# Tuning a nanobody against a streptococcal SMI1/KNR4 protein

The target was an SMI1/KNR4 family protein from Streptococcus.

Target sequence: MSKISDELKLISGLEATKGANDEQILKAQNKLTIKFSTDYIDYLREFGVVNFFGTEWQGLNGPEYLNVVKSTLEARETYPDFPVNMFILEDLGFDGILILLDTNGSVFEWQYGSCKKLYSNMSEYLKECVARKE

Starting nanobody, numbered sequentially along the chain: QVQLVETGGGLVQPGGSLKLSCAASGSTSGIDMMGWYRQAPGKQRELVATMLDDITYISEDSVKGRFTISRDNAKNTVYLQMNSLKPEDTAVYYCNAKNLGVTPAEYWGQGTQVTVSS

Modelled complex:
Amino acid sequence: MSKISDELKLISGLEATKGANDEQILKAQNKLTIKFSTDYIDYLREFGVVNFFGTEWQGLNGPEYLNVVKSTLEARETYPDFPVNMFILEDLGFDGILILLDTNGSVFEWQYGSCKKLYSNMSEYLKECVARKE
Amino acid sequence: QVQLVETGGGLVQPGGSLKLSCAASGSTSGIDMMGWYRQAPGKQRELVATMLDDITYISEDSVKGRFTISRDNAKNTVYLQMNSLKPEDTAVYYCNAKNLGVTPAEYWGQGTQVTVSS
């Protein structure tokens, strides 16, 4: 199975920030009390955050609105039923829909307390995001 | 339920060394992360060092190169080696452990005093 970072590198027009080092990634996991999946760590190490085809994935070393630690902690404060074992990959910007990851890299849609599994890994979600180009 | 017991604190002269130990007991199989925080008088508790698997983090430049964190997984014990101690390192040092699984949990020790004074 190819790394998520290698799949992302194939995207024409991908914008990214500086990759996070191991200390930054460990500090983020400490603050969230969540173990990141291998795929998400690979993504963070390579890119920090990414932007492509109207898609913005949260991570580290990017603007504050894409900071995974800040965004996830704010969601936990805002929504008492926000899953404590998940963190925000993407805020779709409408209808309160958040795309979340769990510790295994499974992808969920969360909307006002409703949580639905969409994909088993980030690579499958990436296919949906790439389709946003048309 | 997890219990954390710190040992190794005490009074030491500036430039000296101490090694703190924190042993975890109880339901320890789910502990992923272990580390150390400290709280000086009148200050907020702050992260000093933590580790997950083999990856370590030391929180401040002023302690990097002087403090080292390590872990003995067979003993469920985390260590903080503190060298070249300064009066500003005086604080209560607290052990912290975290389960990062599907039901995350956080545990604290009662703390051990470190005093760096002539």

All structures and binding outcomes here were computed, and none was measured in the lab.

## 1. L52Y + P104A

Introducing L52Y + P104A was predicted to weaken binding sharply. L52 in CDR2 had rested against the target's helical L26, and P104 in CDR3 against its loop residues V84 and N85. The mutant had no reliable docked position. Tyrosine's bulk or the loss of proline's rigidity could have been responsible.

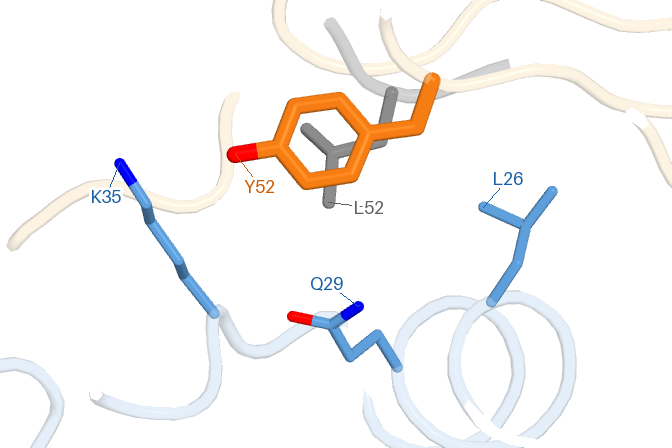
L52Y near the target's L26, Q29 and K35, with the old side chain gray, the new one orange and target residues blue. Here and below, any dashes link polar atoms that lie close in one sampled model; the text counts only contacts that most of the models share.

## 2. T50Y + Y57P

With T50Y + Y57P, the modelled binder held the target far less firmly. Both CDR2 residues had touched the target's L26, and Y57 also covered its E23 and K27. No convincing complex emerged. Tyrosine may have crowded position 50, while proline removed a broad ring and constrained the backbone.

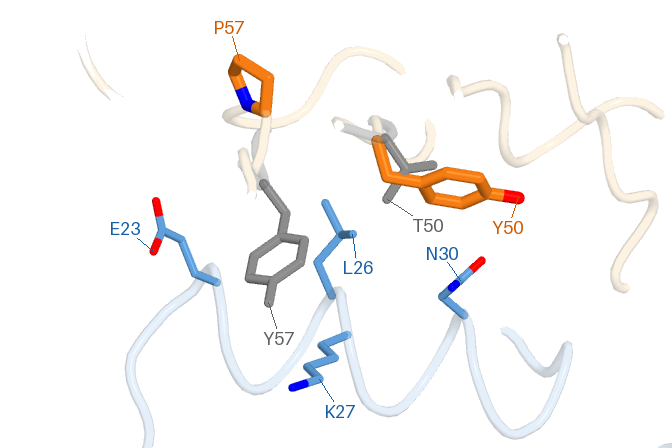
T50Y + Y57P laid onto the earlier pose, beside the target's E23, L26, K27 and N30.

## 3. M33I + V102D

Predictions placed M33I + V102D above the running best, and both replacements were carried forward. In CDR1, isoleucine kept methionine's packing against the target's L26 and N30. In CDR3, valine had only grazed the target's N85, whereas aspartate hydrogen-bonded to its T103. That bond may have helped, although binder D53 lost its salt bridge to target K35.

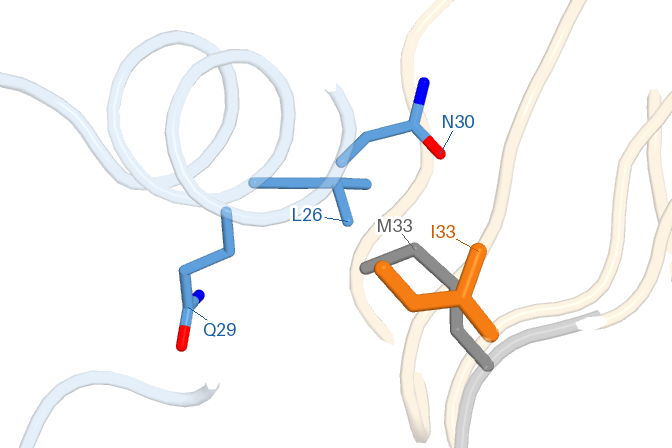
M33I beside the target's L26, Q29 and N30.

## 4. T50M + L100Y

The predicted effect of T50M + L100Y was strongly unfavorable. T50 had sat against the target's L26 and N30, and L100 in CDR3 against the target loop of T33, I34 and K35. Both replacements added bulk, which may explain why the mutant could not be placed with confidence.

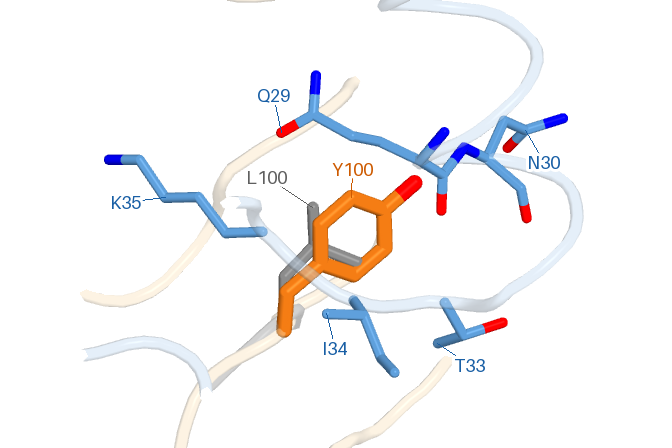
L100Y beside the target's Q29, N30, T33, I34 and K35.

## 5. T50L + T56V

When T50L + T56V was made, predicted recognition stayed about the same, and the running best was retained. Leucine kept threonine's contacts with the target's L26 and N30, suggesting that position 50 could manage without a hydroxyl. Its CDR2 neighbor at 56 only brushed the target's E23 and L26, before and after.

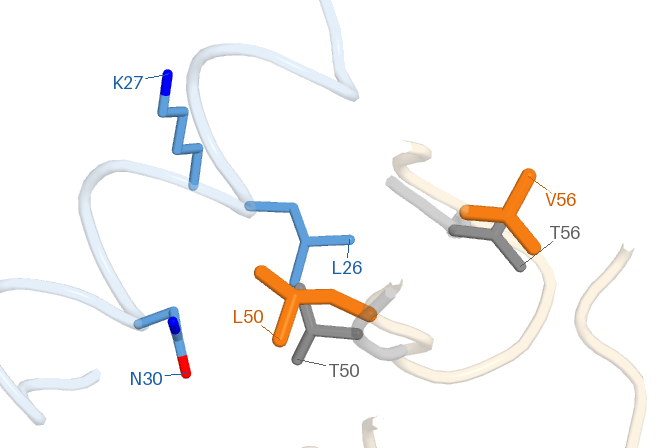
T50L + T56V near the target's L26, K27 and N30.

## 6. I55L + Y57E + D102P

Computed binding after I55L + Y57E + D102P was much weaker. Leucine at CDR2 position 55 still met the target's D22 and L26. Glutamate lay along the helix but lacked tyrosine's hydrogen bond to target K27, and proline gave up the bond to target T103.

Elsewhere, binder I33 and T50 slipped off target L26, and framework Y37 lost its hydrogen bond to target N30. New contacts, including the restored salt bridge from binder D53, apparently could not compensate.

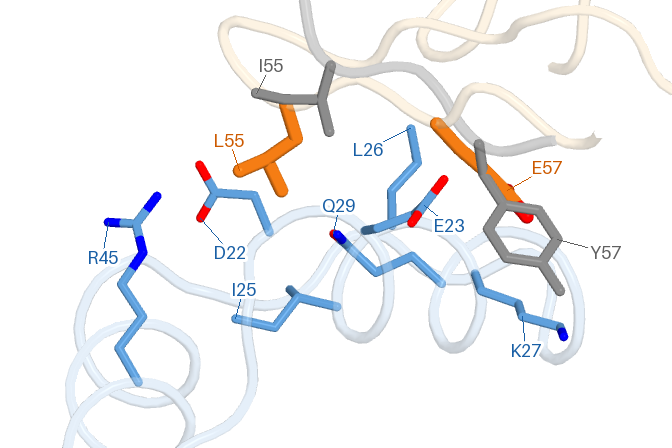
I55L + Y57E among the target's D22, E23, I25, L26, K27, Q29 and R45.

## 7. L52M + T56K

Introducing L52M + T56K improved predicted binding, and this mutant became the running best. Leucine had touched the target's L26, whereas the longer, flexible methionine reached its K35. Lysine at 56 stayed peripheral, though its charge might have suited the target's nearby E23. Neither replacement was tested alone.

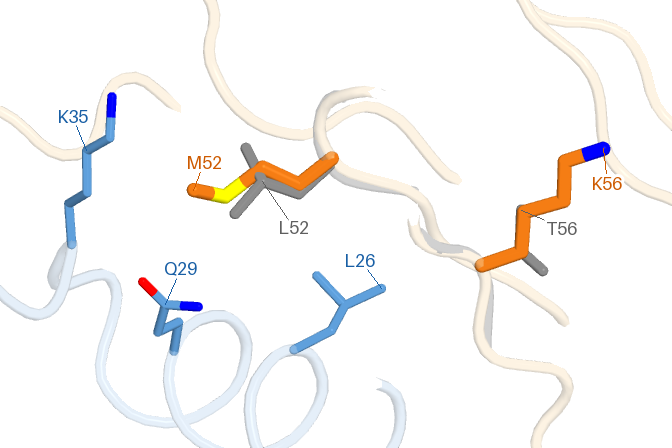
L52M + T56K near the target's L26, Q29 and K35.

## 8. K56T + Y57E + D102V

With K56T + Y57E + D102V, the modelled binder held the target less firmly. Glutamate formed a salt bridge with the target's K27 but lost tyrosine's packing on L26. Valine at 102 forfeited the hydrogen bond to target T103, and position 56 remained marginal. An attractive charge pair was not enough to rescue this combination.

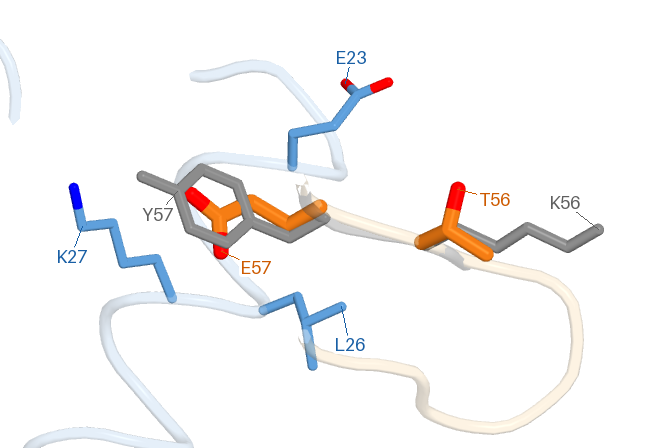
K56T + Y57E beside the target's E23, L26 and K27.

## 9. I55V + N99K + E106Q

Predictions put I55V + N99K + E106Q ahead of the running best, so all three were kept. The smaller valine preserved packing on the target's D22 and L26. In CDR3, position 99 still only skimmed target T33, and 106 had no lasting contact. The contacts did not explain the gain, though the binder's more positive charge may have suited this acidic target.

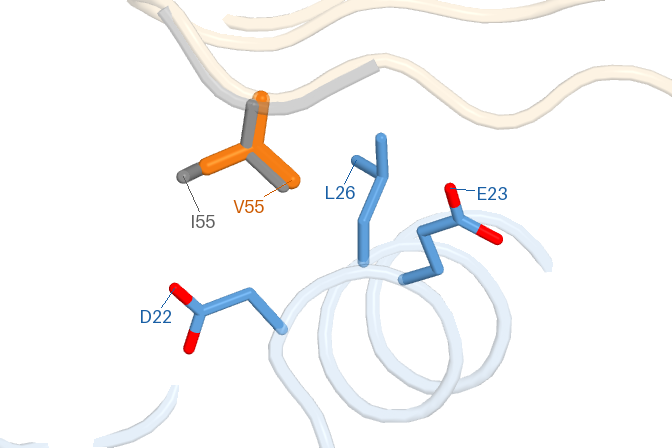
I55V beside the target's D22, E23 and L26.

## 10. Y57Q + K98M

Y57Q + K98M was computed to be highly unfavorable. K98 in CDR3 had hydrogen-bonded to both the backbone and side chain of target N30 while lying against T33. Methionine has no amino group to make those bonds, and glutamine lacks the ring that had covered target L26 and K27. No dependable binding arrangement was found.

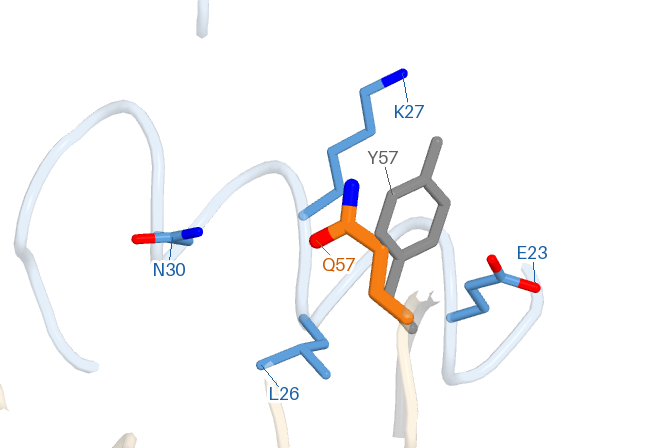
Y57Q near the target's E23, L26, K27 and N30.

## 11. I33M + L100T

Once I33M + L100T was made, predicted recognition was essentially unaltered, and neither replacement was kept. Methionine added the target's Q29 to its contacts, while threonine held the target's I34 and K35 but let go of T33. Binder T50 gained a hydrogen bond to target N30 as K98 lost one, so the changes may have balanced out.

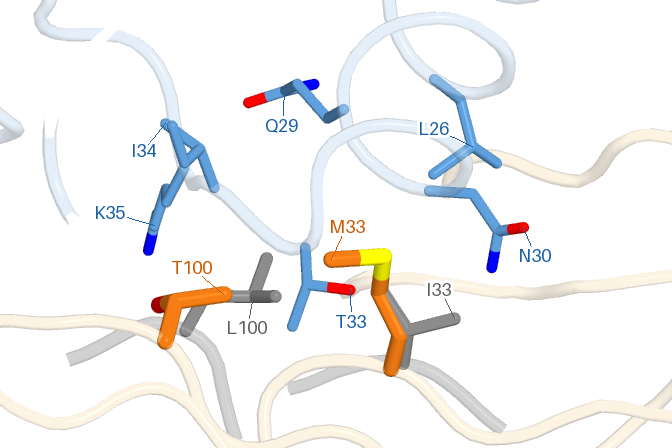
I33M + L100T beside the target's L26, Q29, N30, T33, I34 and K35.

## 12. L100Y + G101N

Predicted binding after L100Y + G101N was far weaker. Tyrosine touched the target's I34 and K35 but missed T33, and asparagine, like glycine, hardly reached target N85. Binder I33 lost its packing on target N30, and K98 lost its bond to that residue's backbone. A larger ring or the loss of glycine's flexibility may have displaced CDR3.

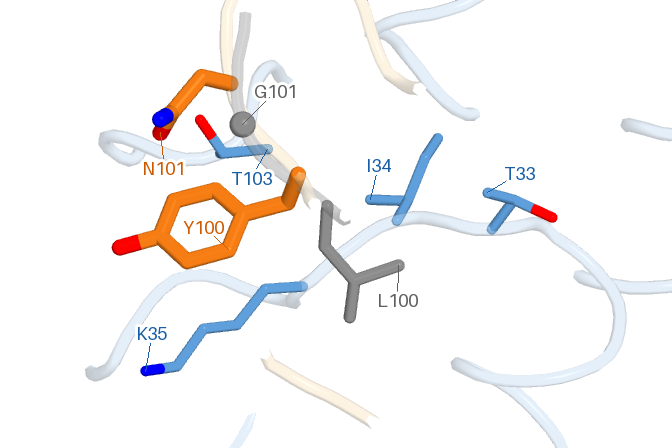
L100Y + G101N near the target's T33, I34, K35 and T103.

## 13. Y57F + K98M

Introducing Y57F + K98M weakened predicted binding greatly. Phenylalanine, lacking the hydroxyl, still touched target K27 but lost the hydrogen bond to it and the contact with L26. Methionine leaned on target N30 without either of lysine's bonds. A new salt bridge from binder D32 to target K35 did not offset this, suggesting that the lost polar groups mattered.

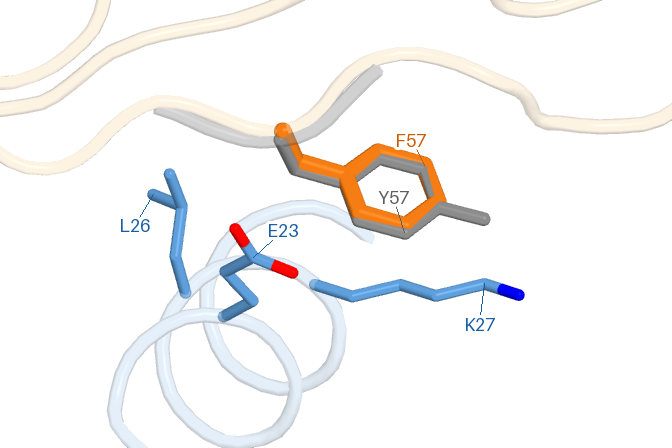
Y57F beside the target's E23, L26 and K27.

## 14. T50N + L100D

With T50N + L100D, the modelled binder held the target much less firmly and had no well-defined position. Asparagine put a polar amide where threonine had met the target's L26 and N30. Aspartate put a charge where leucine had covered the target's T33, I34 and K35. Both groups are costly to shield from water, which probably hurt.

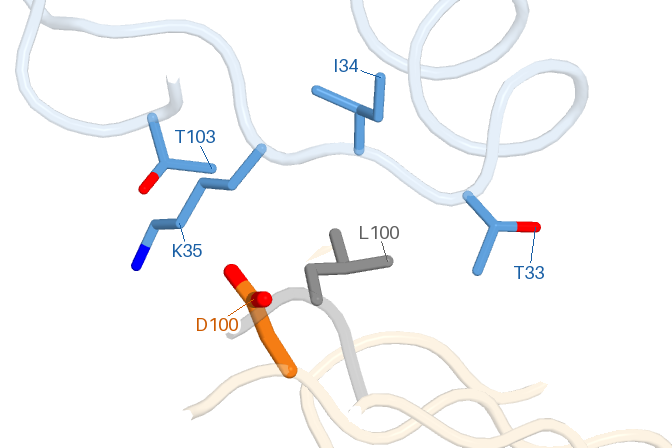
L100D laid onto the earlier pose, beside the target's T33, I34, K35 and T103.

## 15. T50N + K98Y

Predictions placed T50N + K98Y far below the running best. Both original residues had contacted the target's N30, and a rigid tyrosine was unlikely to reproduce lysine's two hydrogen bonds there. With no trustworthy complex to inspect, asparagine's share of the loss remained unclear.

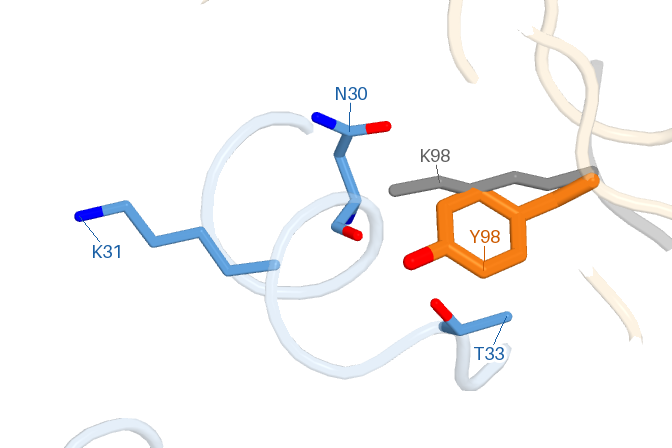
K98Y laid onto the earlier pose, beside the target's N30, K31 and T33.

## 16. Y57S + D102G

The predicted effect of Y57S + D102G was unfavorable. Serine still touched the target helix, but hydrogen-bonded to E23 instead of K27, and binder T50 lost contact with target L26. D102 had only light contacts with the target's N85 and T103 by this stage, and glycine merely grazed N85. Serine's small surface was a plausible cause, though glycine may also have loosened CDR3.

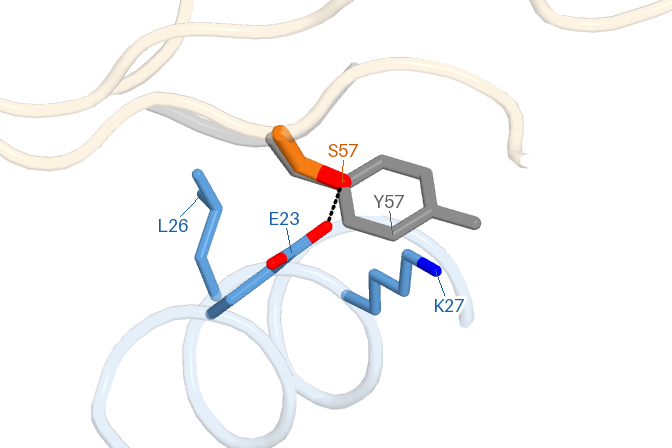
Y57S beside the target's E23, L26 and K27.

## 17. T50D + G101A

When T50D + G101A was made, predicted recognition deteriorated sharply. Aspartate hydrogen-bonded to the target's N30 but gave up threonine's packing on L26 and N30. Alanine scarcely touched target T103, and binder K98 came away from target T33. Burying a charge beside a leucine probably cost more than the new bond returned.

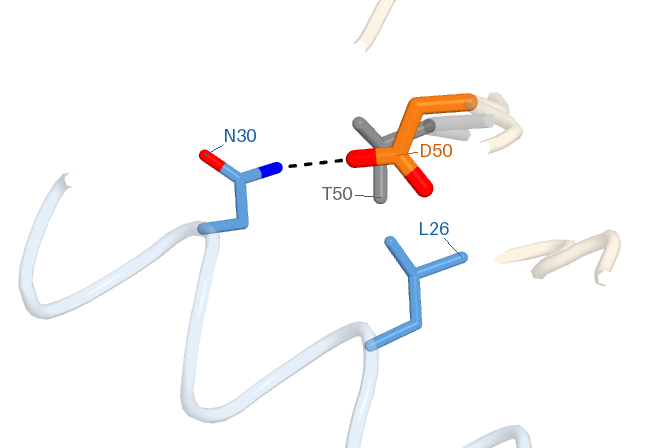
T50D beside the target's L26 and N30.

## What this target wants

The best design was mutant 9, which carried M33I + L52M + I55V + T56K + N99K + V102D + E106Q. It was predicted to bind far better than the starting nanobody, with a confidently modelled interface.

Final sequence: QVQLVETGGGLVQPGGSLKLSCAASGSTSGIDIMGWYRQAPGKQRELVATMMDDVKYISEDSVKGRFTISRDNAKNTVYLQMNSLKPEDTAVYYCNAKKLGDTPAQYWGQGTQVTVSS

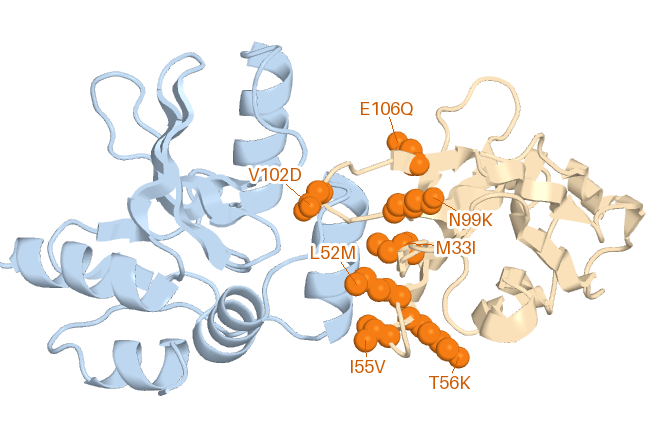
The final complex, with the target pale blue, the binder pale orange and side chains that differ from the start as orange spheres.

Replacements always came in groups, so preferences at single positions are inferences.

The predictions favored nonpolar cover for the target's L26, supplied by binder I33, T50, M52, V55 and the ring of Y57, whose hydroxyl could also bond to target K27. They favored hydrogen bonds to target N30 from binder Y37 and K98. Along the target's loops, they favored L100 against T33, I34 and K35, and P104 against T33, V84 and N85. Aspartate at binder position 102 may have helped, although its bond to target T103 did not persist.

Leucine at binder position 50, methionine at 33 and threonine at 100 appeared tolerable. The predictions argued against tyrosine, methionine, asparagine or aspartate at 50, and against tyrosine or aspartate at 100. Every mutant that replaced Y57, K98 or G101 was predicted to bind less well, even when it gained a salt bridge or hydrogen bond.